# Editing a nanobody against Cmr5

The target was the CRISPR type III-B/RAMP module-associated protein Cmr5 from an Acidobacteriota bacterium.

Target sequence: MRNLAQKRARFALECVQEANRDLNETELEKFSSFAAGSPSVILQNGFGQALVFWLSKGKSRHLKVYDALGKWLKEQGFLKAFNADRRVELIEELCEMDQRKYLAAQKESLAFLEWYKRFANSNLGG

Starting nanobody, numbered sequentially along the chain: QVQLVETGGGLVQAGGSLRLSCAASGNFRSISLFGWFRQAPGKQRELVAAILLERFTAYADSVKGRFTISRDNTKGSVYLQMNSLKPEDTAVYYCAASNNGLDADEIAYWGRGTQVTVSS

Structure prediction before any mutation:
């Protein structure tokens, strides 16, 4: 039986493997660097604001992290849906959450990103 | 479908203020993310400010504290209040709309632009 920590790590690895397949070497370097700092952006700015910053920048590295979080939060039942054709829905759902659910989603996202950033940086050697 | 029309540009002295308006026609309320971009001659178009719903805002570092983006769902408009203007703010300013992000290459809806010129 997998516990939550094992599910989180497996899902994060799969998301990084997808990024490695989709991005060229130059974009992978930018992705790995961005992923390493992504928990700090949430901690410094708050969860919703971090997501708005990433969506506003909209480069492939931002969207890979954004989409990984959207997919994971959907998998964990925080979101009804996640759709890369209408990414604003993630933030719209966050706005409808009560404070307790919002803070739990933020905490879970931070825990996910600790695995995600480790995997993203373990793949730089190639 | 949404059409965007910018107004409020013009010539202003350094230290002055302007307010840009972006009037949206069509299904304004179906769009959650709006942005203001600018493009100076010979430069790439850059994001200046973004607003999601009426709630979350983001700004380029060069304009933080001087510019304020806002959205009026009743009028179907997005605004950019520009204070303490500098000559380096001289550019054509564009309104943009998206439900997917504000990467310039992926934006579905652009305005025609409005010129802002800041003299010394």
């Amino acid at each position: 039986m997998r516990n939550l920590a094992q599910k989180r790590a497996r899902f994060a690895l799969e998301c990084v493997q997808e990024a490695n397949r989709d991005l060229n070497e130059t974009e992978l370097e930018k992705f790995s660097s961005f992923a390493a700092g992504s928990p700090s952006v949430i901690l410094q700015n708050g969860f919703g604001q971090a997501l708005v910053f990433w969506l506003s920048k909209g480069k492939s590295r931002h969207l890979k992290v954004y989409d990984a979080l959207g997919k994971w939060l959907k998998e964990q039942g925080f979101l009804k849906a996640f759709n890369a054709d209408r990414r604003v829905e993630l933030i719209e759902e966050l706005c409808e959450m009560d404070q307790r659910k919002y803070l739990a989603a933020q905490k879970e996202s931070l825990a996910f990103l600790e695995w995600y950033k480790r995997f993203a940086n373990s793949n730089l050697g190639g | 479908q949404v059409q965007l029309v910018e107004t409020g540009g013009g010539l202003v002295q350094a230290g002055g203020s302007l307010r840009l308006s972006c009037a949206a026609s069509g299904n304004f309320r179906s769009i959650s993310l709006f942005g203001w971009f600018r493009q100076a001659p010979g430069k790439q178009r850059e994001l200046v400010a973004a607003i999601l719903l009426e709630r979350f805002t983001a700004y380029a570092d060069s304009v933080k504290g001087r510019f304020t983006i806002s959205r009026d769902n009743t009028k179907g408009s997005v605004y950019l209040q520009m204070n303490s203007l500098k000559p380096e703010d001289t550019a054509v300013y564009y309104c943009a709309a998206s439900n997917n992000g504000l990467d310039a290459d992926e934006i579905a809806y652009w305005g025609r632009g409005t010129q802002v010129t800041v003299s010394s």

All structures and outcomes described here were computational predictions, not measurements of binding.

Round 1. The edit p.Asn99Tyr, in CDR3 of the starting nanobody, was predicted to be strongly deleterious. Asn99 had rested against target Arg86 and Val88 and formed backbone-to-backbone hydrogen bonds with target Arg87 and Val88. With tyrosine, the nanobody could not be placed reliably on the target, so no new contacts were available to explain the loss. The starting design remained the baseline.

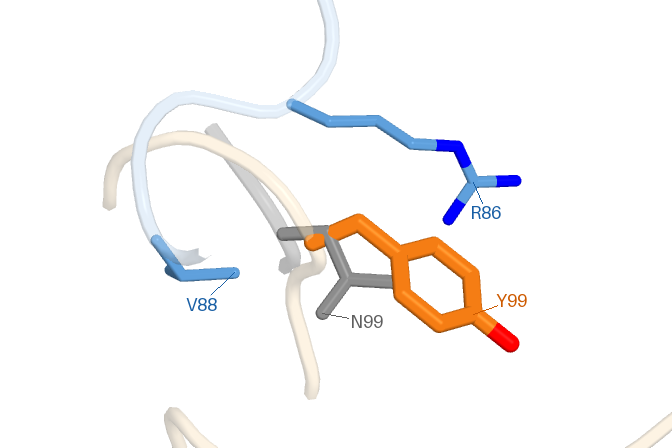
The p.Asn99Tyr edit, with the old side chain in gray, the new one in orange, and target Arg86 and Val88 in blue. Here and below, any dashes link polar atoms that lie close in one sampled model; a bond that most other predictions lack is treated as absent in the text.

Round 2. In CDR2, p.Leu53Phe was also predicted to be strongly deleterious and was discarded. Leu53 had only grazed target Glu92 and Cys95, yet the phenylalanine variant gave no dependable model of the complex. A position that contributes little can still have limited room, and the larger, rigid ring may not have fitted.

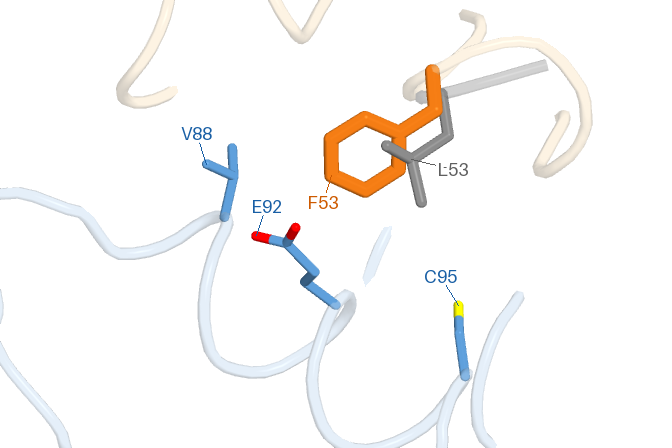
The p.Leu53Phe edit beside target Val88, Glu92 and Cys95.

Round 3. A severely deleterious effect was predicted for p.Asn100Leu in CDR3. Asn100 had hydrogen-bonded to the backbone of the target stretch from Ala84 to Arg87 and leaned on Asp85 within it. With leucine, the binding arrangement became uncertain. A hydrocarbon side chain was probably a poor neighbour for these polar backbone groups, and the baseline kept its asparagine.

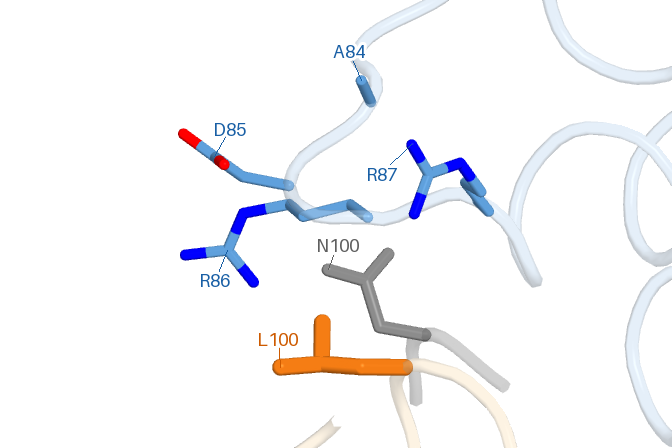
The p.Asn100Leu edit with target Ala84, Asp85, Arg86 and Arg87.

Round 4. The CDR2 edit p.Leu52Phe was predicted to be beneficial and entered the baseline. Leu52 had sat on a hydrophobic, helical patch formed by target Val52, Val88 and Ile91. Phenylalanine kept these contacts and also reached target Glu92 and Cys95, suggesting that its broad ring covered the patch more fully. Meanwhile, binder Asn100 gained packing and a hydrogen bond with target Arg87, while giving up its packing against target Asp85 and its bond to the backbone of target Arg86.

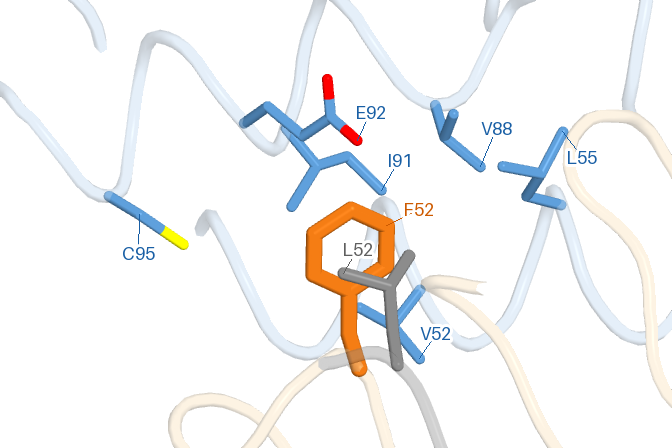
The p.Leu52Phe edit among target Val52, Leu55, Val88, Ile91, Glu92 and Cys95.

Round 5. At the same position, p.Phe52Val was predicted to be strongly deleterious, so phenylalanine stayed. Valine still touched target Val52 and Ile91 but fell short of Val88, Glu92 and Cys95. Binder Arg55 also lost contact with target Cys95, and binder Phe56 with target Gly48. Since valine, leucine and phenylalanine are all hydrophobic, size and reach were the likely differences among them.

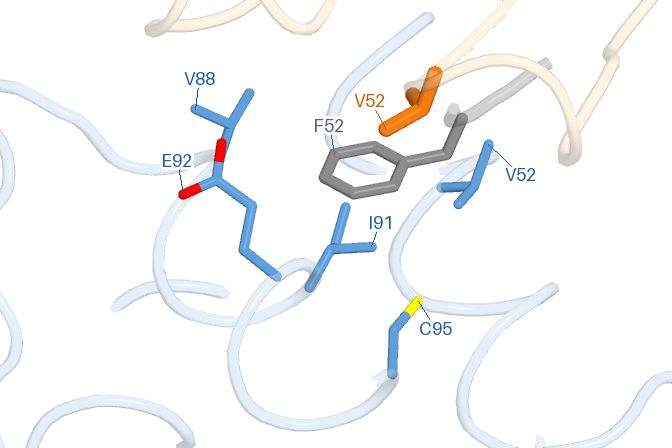
The binder's p.Phe52Val edit facing target Val52, Val88, Ile91, Glu92 and Cys95.

Round 6. The prediction for p.Asn100Asp in CDR3 was neutral, leaving the baseline unchanged. Asn100 had hydrogen-bonded to target Arg87 and the backbone of target Ala84, whereas aspartate only brushed this region. Binder Ser32 and Asn99 lost some contacts around target Arg86 and Val88, and binder Ala58 gained one with target Val52. Set beside the leucine result, this suggested that a small polar side chain mattered more than any particular hydrogen bond.

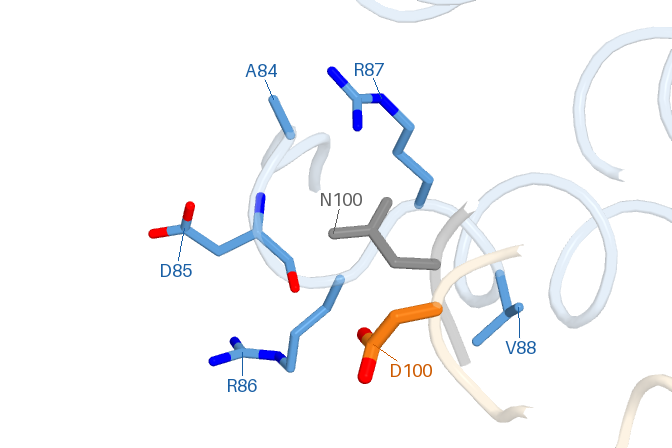
The p.Asn100Asp edit alongside target residues Ala84 to Val88.

Round 7. Reversing a CDR3 charge with p.Asp103Lys was predicted to be neutral, and the edit was not retained. Asp103 had lain against target Gly58 and Lys59, forming a salt bridge with the latter; lysine kept only the Gly58 contact. Elsewhere, packing was gained at target Val52 and Cys95, and some was lost at target Arg86 and Val88. The salt bridge apparently contributed little, as often happens when water competes for the charges.

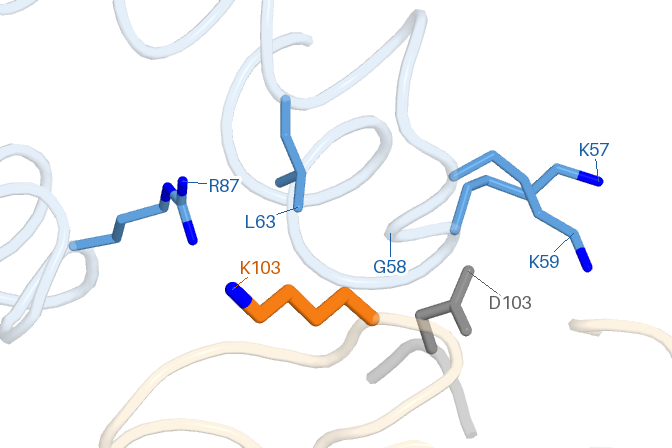
The p.Asp103Lys edit near target Lys57, Gly58, Lys59, Leu63 and Arg87.

Round 8. In CDR1, p.Ser32Gly was predicted to be highly deleterious and was dropped. Ser32 had packed against target Val88 and hydrogen-bonded to target Glu92, but glycine kept only a faint touch on Val88. Binder Arg55, Ala58 and Asn100 lost interactions as well. The serine hydroxyl may have helped position the nanobody on this helix, although the added flexibility of glycine could also have contributed.

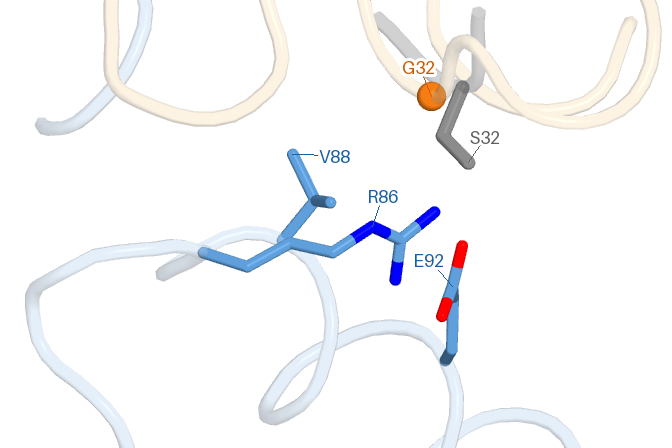
The p.Ser32Gly edit with target Arg86, Val88 and Glu92.

Round 9. A strongly deleterious outcome was predicted for p.Arg55Pro in CDR2, and the baseline stood. Arg55 had rested on target Cys95, while proline merely skimmed target Gln49. In CDR3, Asn100 lost its hydrogen bond to target Arg87, and Asp103 its packing against target Lys59. Proline restricts the backbone and lacks an amide hydrogen, so it may have distorted CDR2 enough to disturb the wider interface.

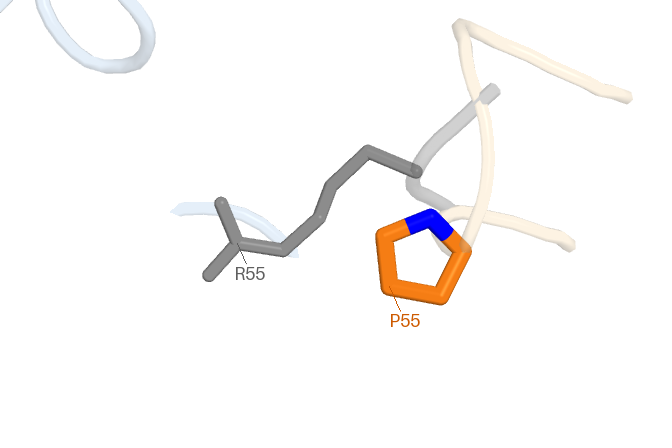
The p.Arg55Pro edit, with the old binder superimposed on the new pose and no target residue near enough to draw.

Round 10. Removing the same side chain with p.Arg55Gly was predicted to be deleterious, though less so than proline. Glycine likewise traded the contact with target Cys95 for a marginal one with target Gln49, but the rest of the interface held. Arginine, which was kept, may therefore have supplied useful packing or supported the loop's shape, with proline imposing a further backbone penalty.

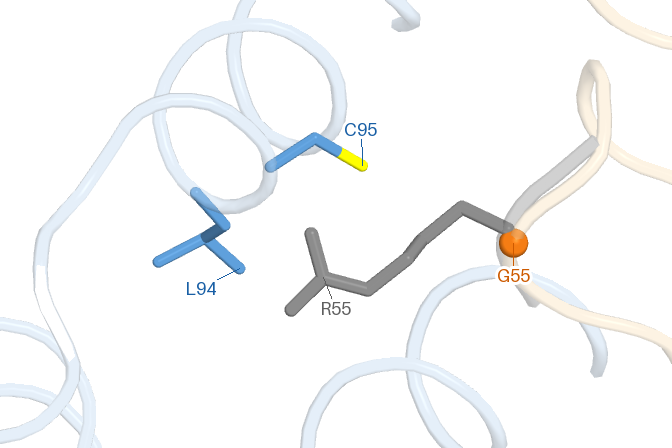
The p.Arg55Gly edit beside target Leu94 and Cys95.

Round 11. The CDR3 edit p.Gly101Asn was predicted to be beneficial. Gly101 had scarcely reached target Leu55, whereas asparagine settled against target Leu55, Gly58 and Leu63. No new hydrogen bond appeared, so the gain probably came from filling space that glycine had left empty. The baseline now carried both Phe52 and Asn101.

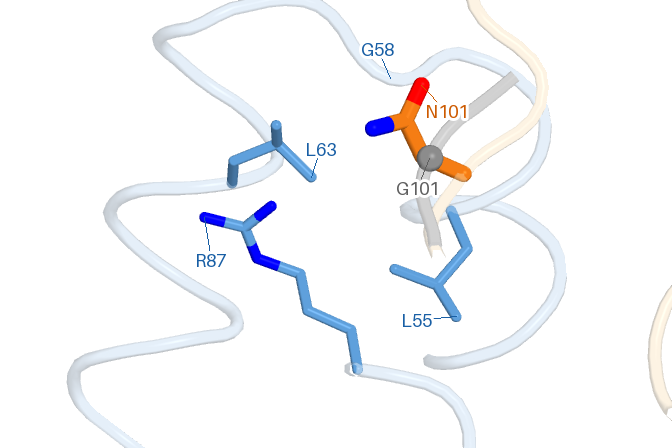
The p.Gly101Asn edit among target Leu55, Gly58, Leu63 and Arg87.

Round 12. For p.Leu33Trp in CDR1, the prediction was strongly deleterious, and the edit was set aside. Leu33 had contacted target Leu55; tryptophan instead packed against target Ser56 and hydrogen-bonded to it. The nanobody shifted, gaining contacts with target Asn45, Phe53 and Leu94. However, binder Ser32 lost its packing against target Val88, and binder Asn99 lost its packing against target Arg86 and its backbone bond to target Arg87. The bulky indole seemed to have forced a poorer overall fit despite the new contacts.

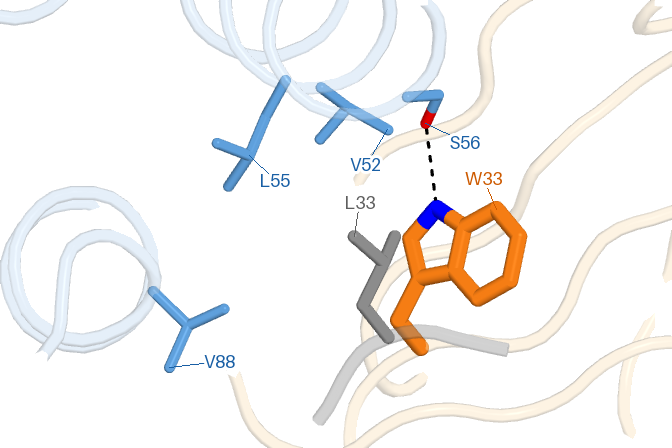
The p.Leu33Trp edit with target Val52, Leu55, Ser56 and Val88.

Round 13. The CDR2 edit p.Phe56Lys was predicted to be deleterious and went no further. Phe56 had spanned target Gly48, Gln49, Val52, Ile91 and Cys95. Lysine retained the contacts on the first of these helices but lost Ile91 and Cys95 on the other. A slender, charged side chain was presumably less able than an aromatic ring to bridge this largely nonpolar surface.

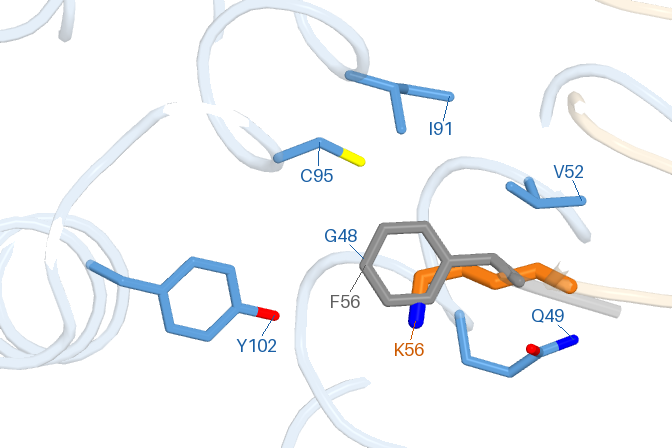
The p.Phe56Lys edit facing target Gly48, Gln49, Val52, Ile91, Cys95 and Tyr102.

Round 14. Also in CDR2, p.Leu53Gly was predicted to be neutral, so the baseline kept leucine. In that baseline Leu53 lay against target Cys95. Glycine made no persistent contact, while binder Ser30 gained a backbone hydrogen bond to target Arg86. Together with round 2, this suggested that the position tolerated the loss of its side chain much better than added bulk.

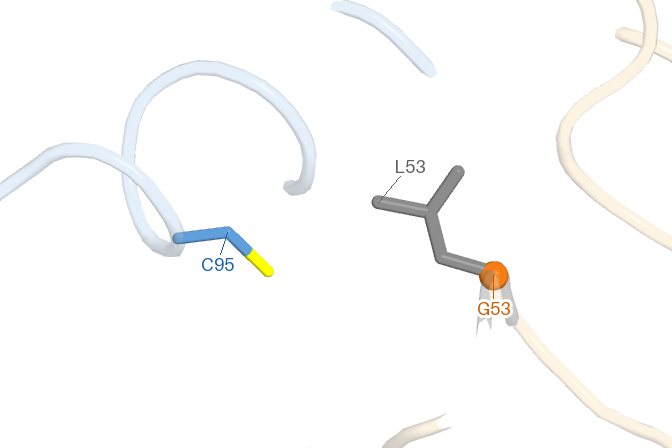
The p.Leu53Gly edit next to target Cys95.

Round 15. Applied to the current baseline, the CDR3 edit p.Asn99Tyr was predicted to be neutral and was not adopted. Tyrosine preserved the packing against target Arg86 and the backbone bond to target Val88, but lost the Val88 packing and the bond to target Arg87. Contacts made by binder Ser32, Leu33, Phe56 and Asp103 also changed. The same edit had been predicted to be strongly deleterious in round 1, before Phe52 and Asn101 were present. These may have steadied the interface enough to accommodate tyrosine, although their separate roles could not be distinguished.

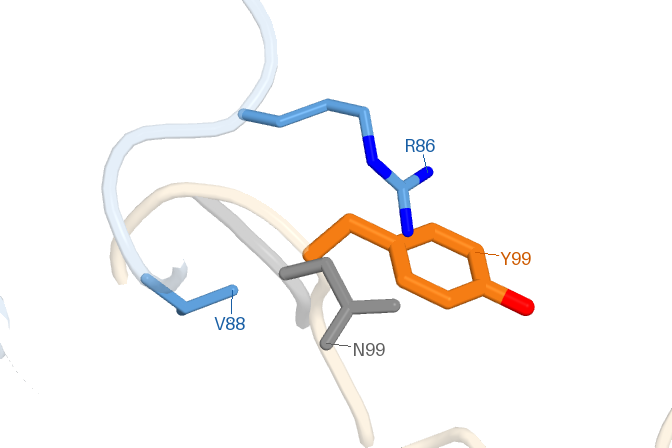
The p.Asn99Tyr edit beside target Arg86 and Val88.

Round 16. A beneficial effect was predicted for p.Ala58Val in CDR2, and it joined the baseline. Ala58 had touched target Phe53, and valine extended this contact to target Val52. Binder Ser30 gained a backbone hydrogen bond to target Arg86, while binder Phe56 lost contact with target Cys95. The extra methyl groups probably gave a closer fit to the hydrophobic face of the helix.

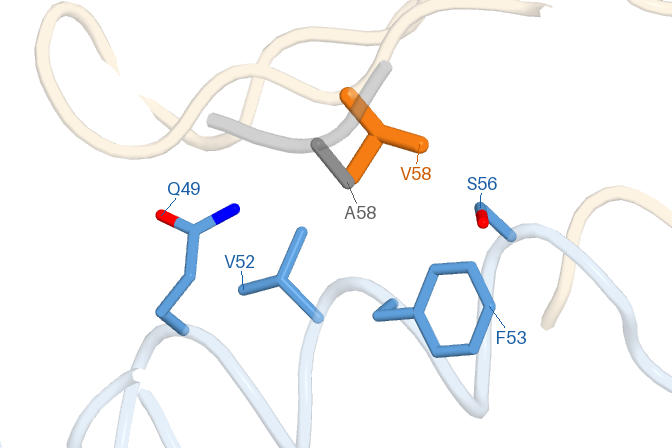
The p.Ala58Val edit with target Gln49, Val52, Phe53 and Ser56.

The best design overall combined p.Leu52Phe, p.Ala58Val and p.Gly101Asn. It was predicted to be far better than the starting nanobody, and its interface was modelled with confidence.

Final sequence: QVQLVETGGGLVQAGGSLRLSCAASGNFRSISLFGWFRQAPGKQRELVAAIFLERFTVYADSVKGRFTISRDNTKGSVYLQMNSLKPEDTAVYYCAASNNNLDADEIAYWGRGTQVTVSS

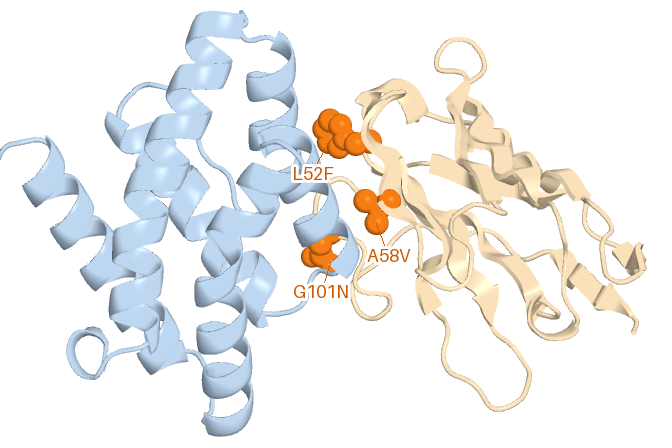
The whole final complex, with the target in pale blue, the binder in pale orange, and the side chains that differ from the start as orange spheres.

The predictions favored a binder whose CDR2 covered the helical surface around target Val52, Phe53, Val88 and Ile91 with hydrophobic side chains. On the binder, this meant phenylalanine at positions 52 and 56 and valine at 58. In CDR1, they favored Ser32, which hydrogen-bonded to target Glu92, and the moderately sized Leu33 against target Leu55. In CDR3, they favored backbone pairing of Asn99 with target Arg87 and Val88, a small polar residue at position 100, and asparagine at 101 to fill the space by target Leu55, Gly58 and Leu63.

The changes to avoid, according to the predictions, were a small side chain at binder position 52, lysine at 56, glycine at 32, leucine at 100, and bulky aromatic rings at 33 or 53. Arginine was preferred to glycine and especially proline at binder position 55, although it made no firm target contact in the final model. The side chain of binder Leu53 and the salt bridge of binder Asp103 appeared dispensable, while tolerance of tyrosine at position 99 depended on the rest of the design.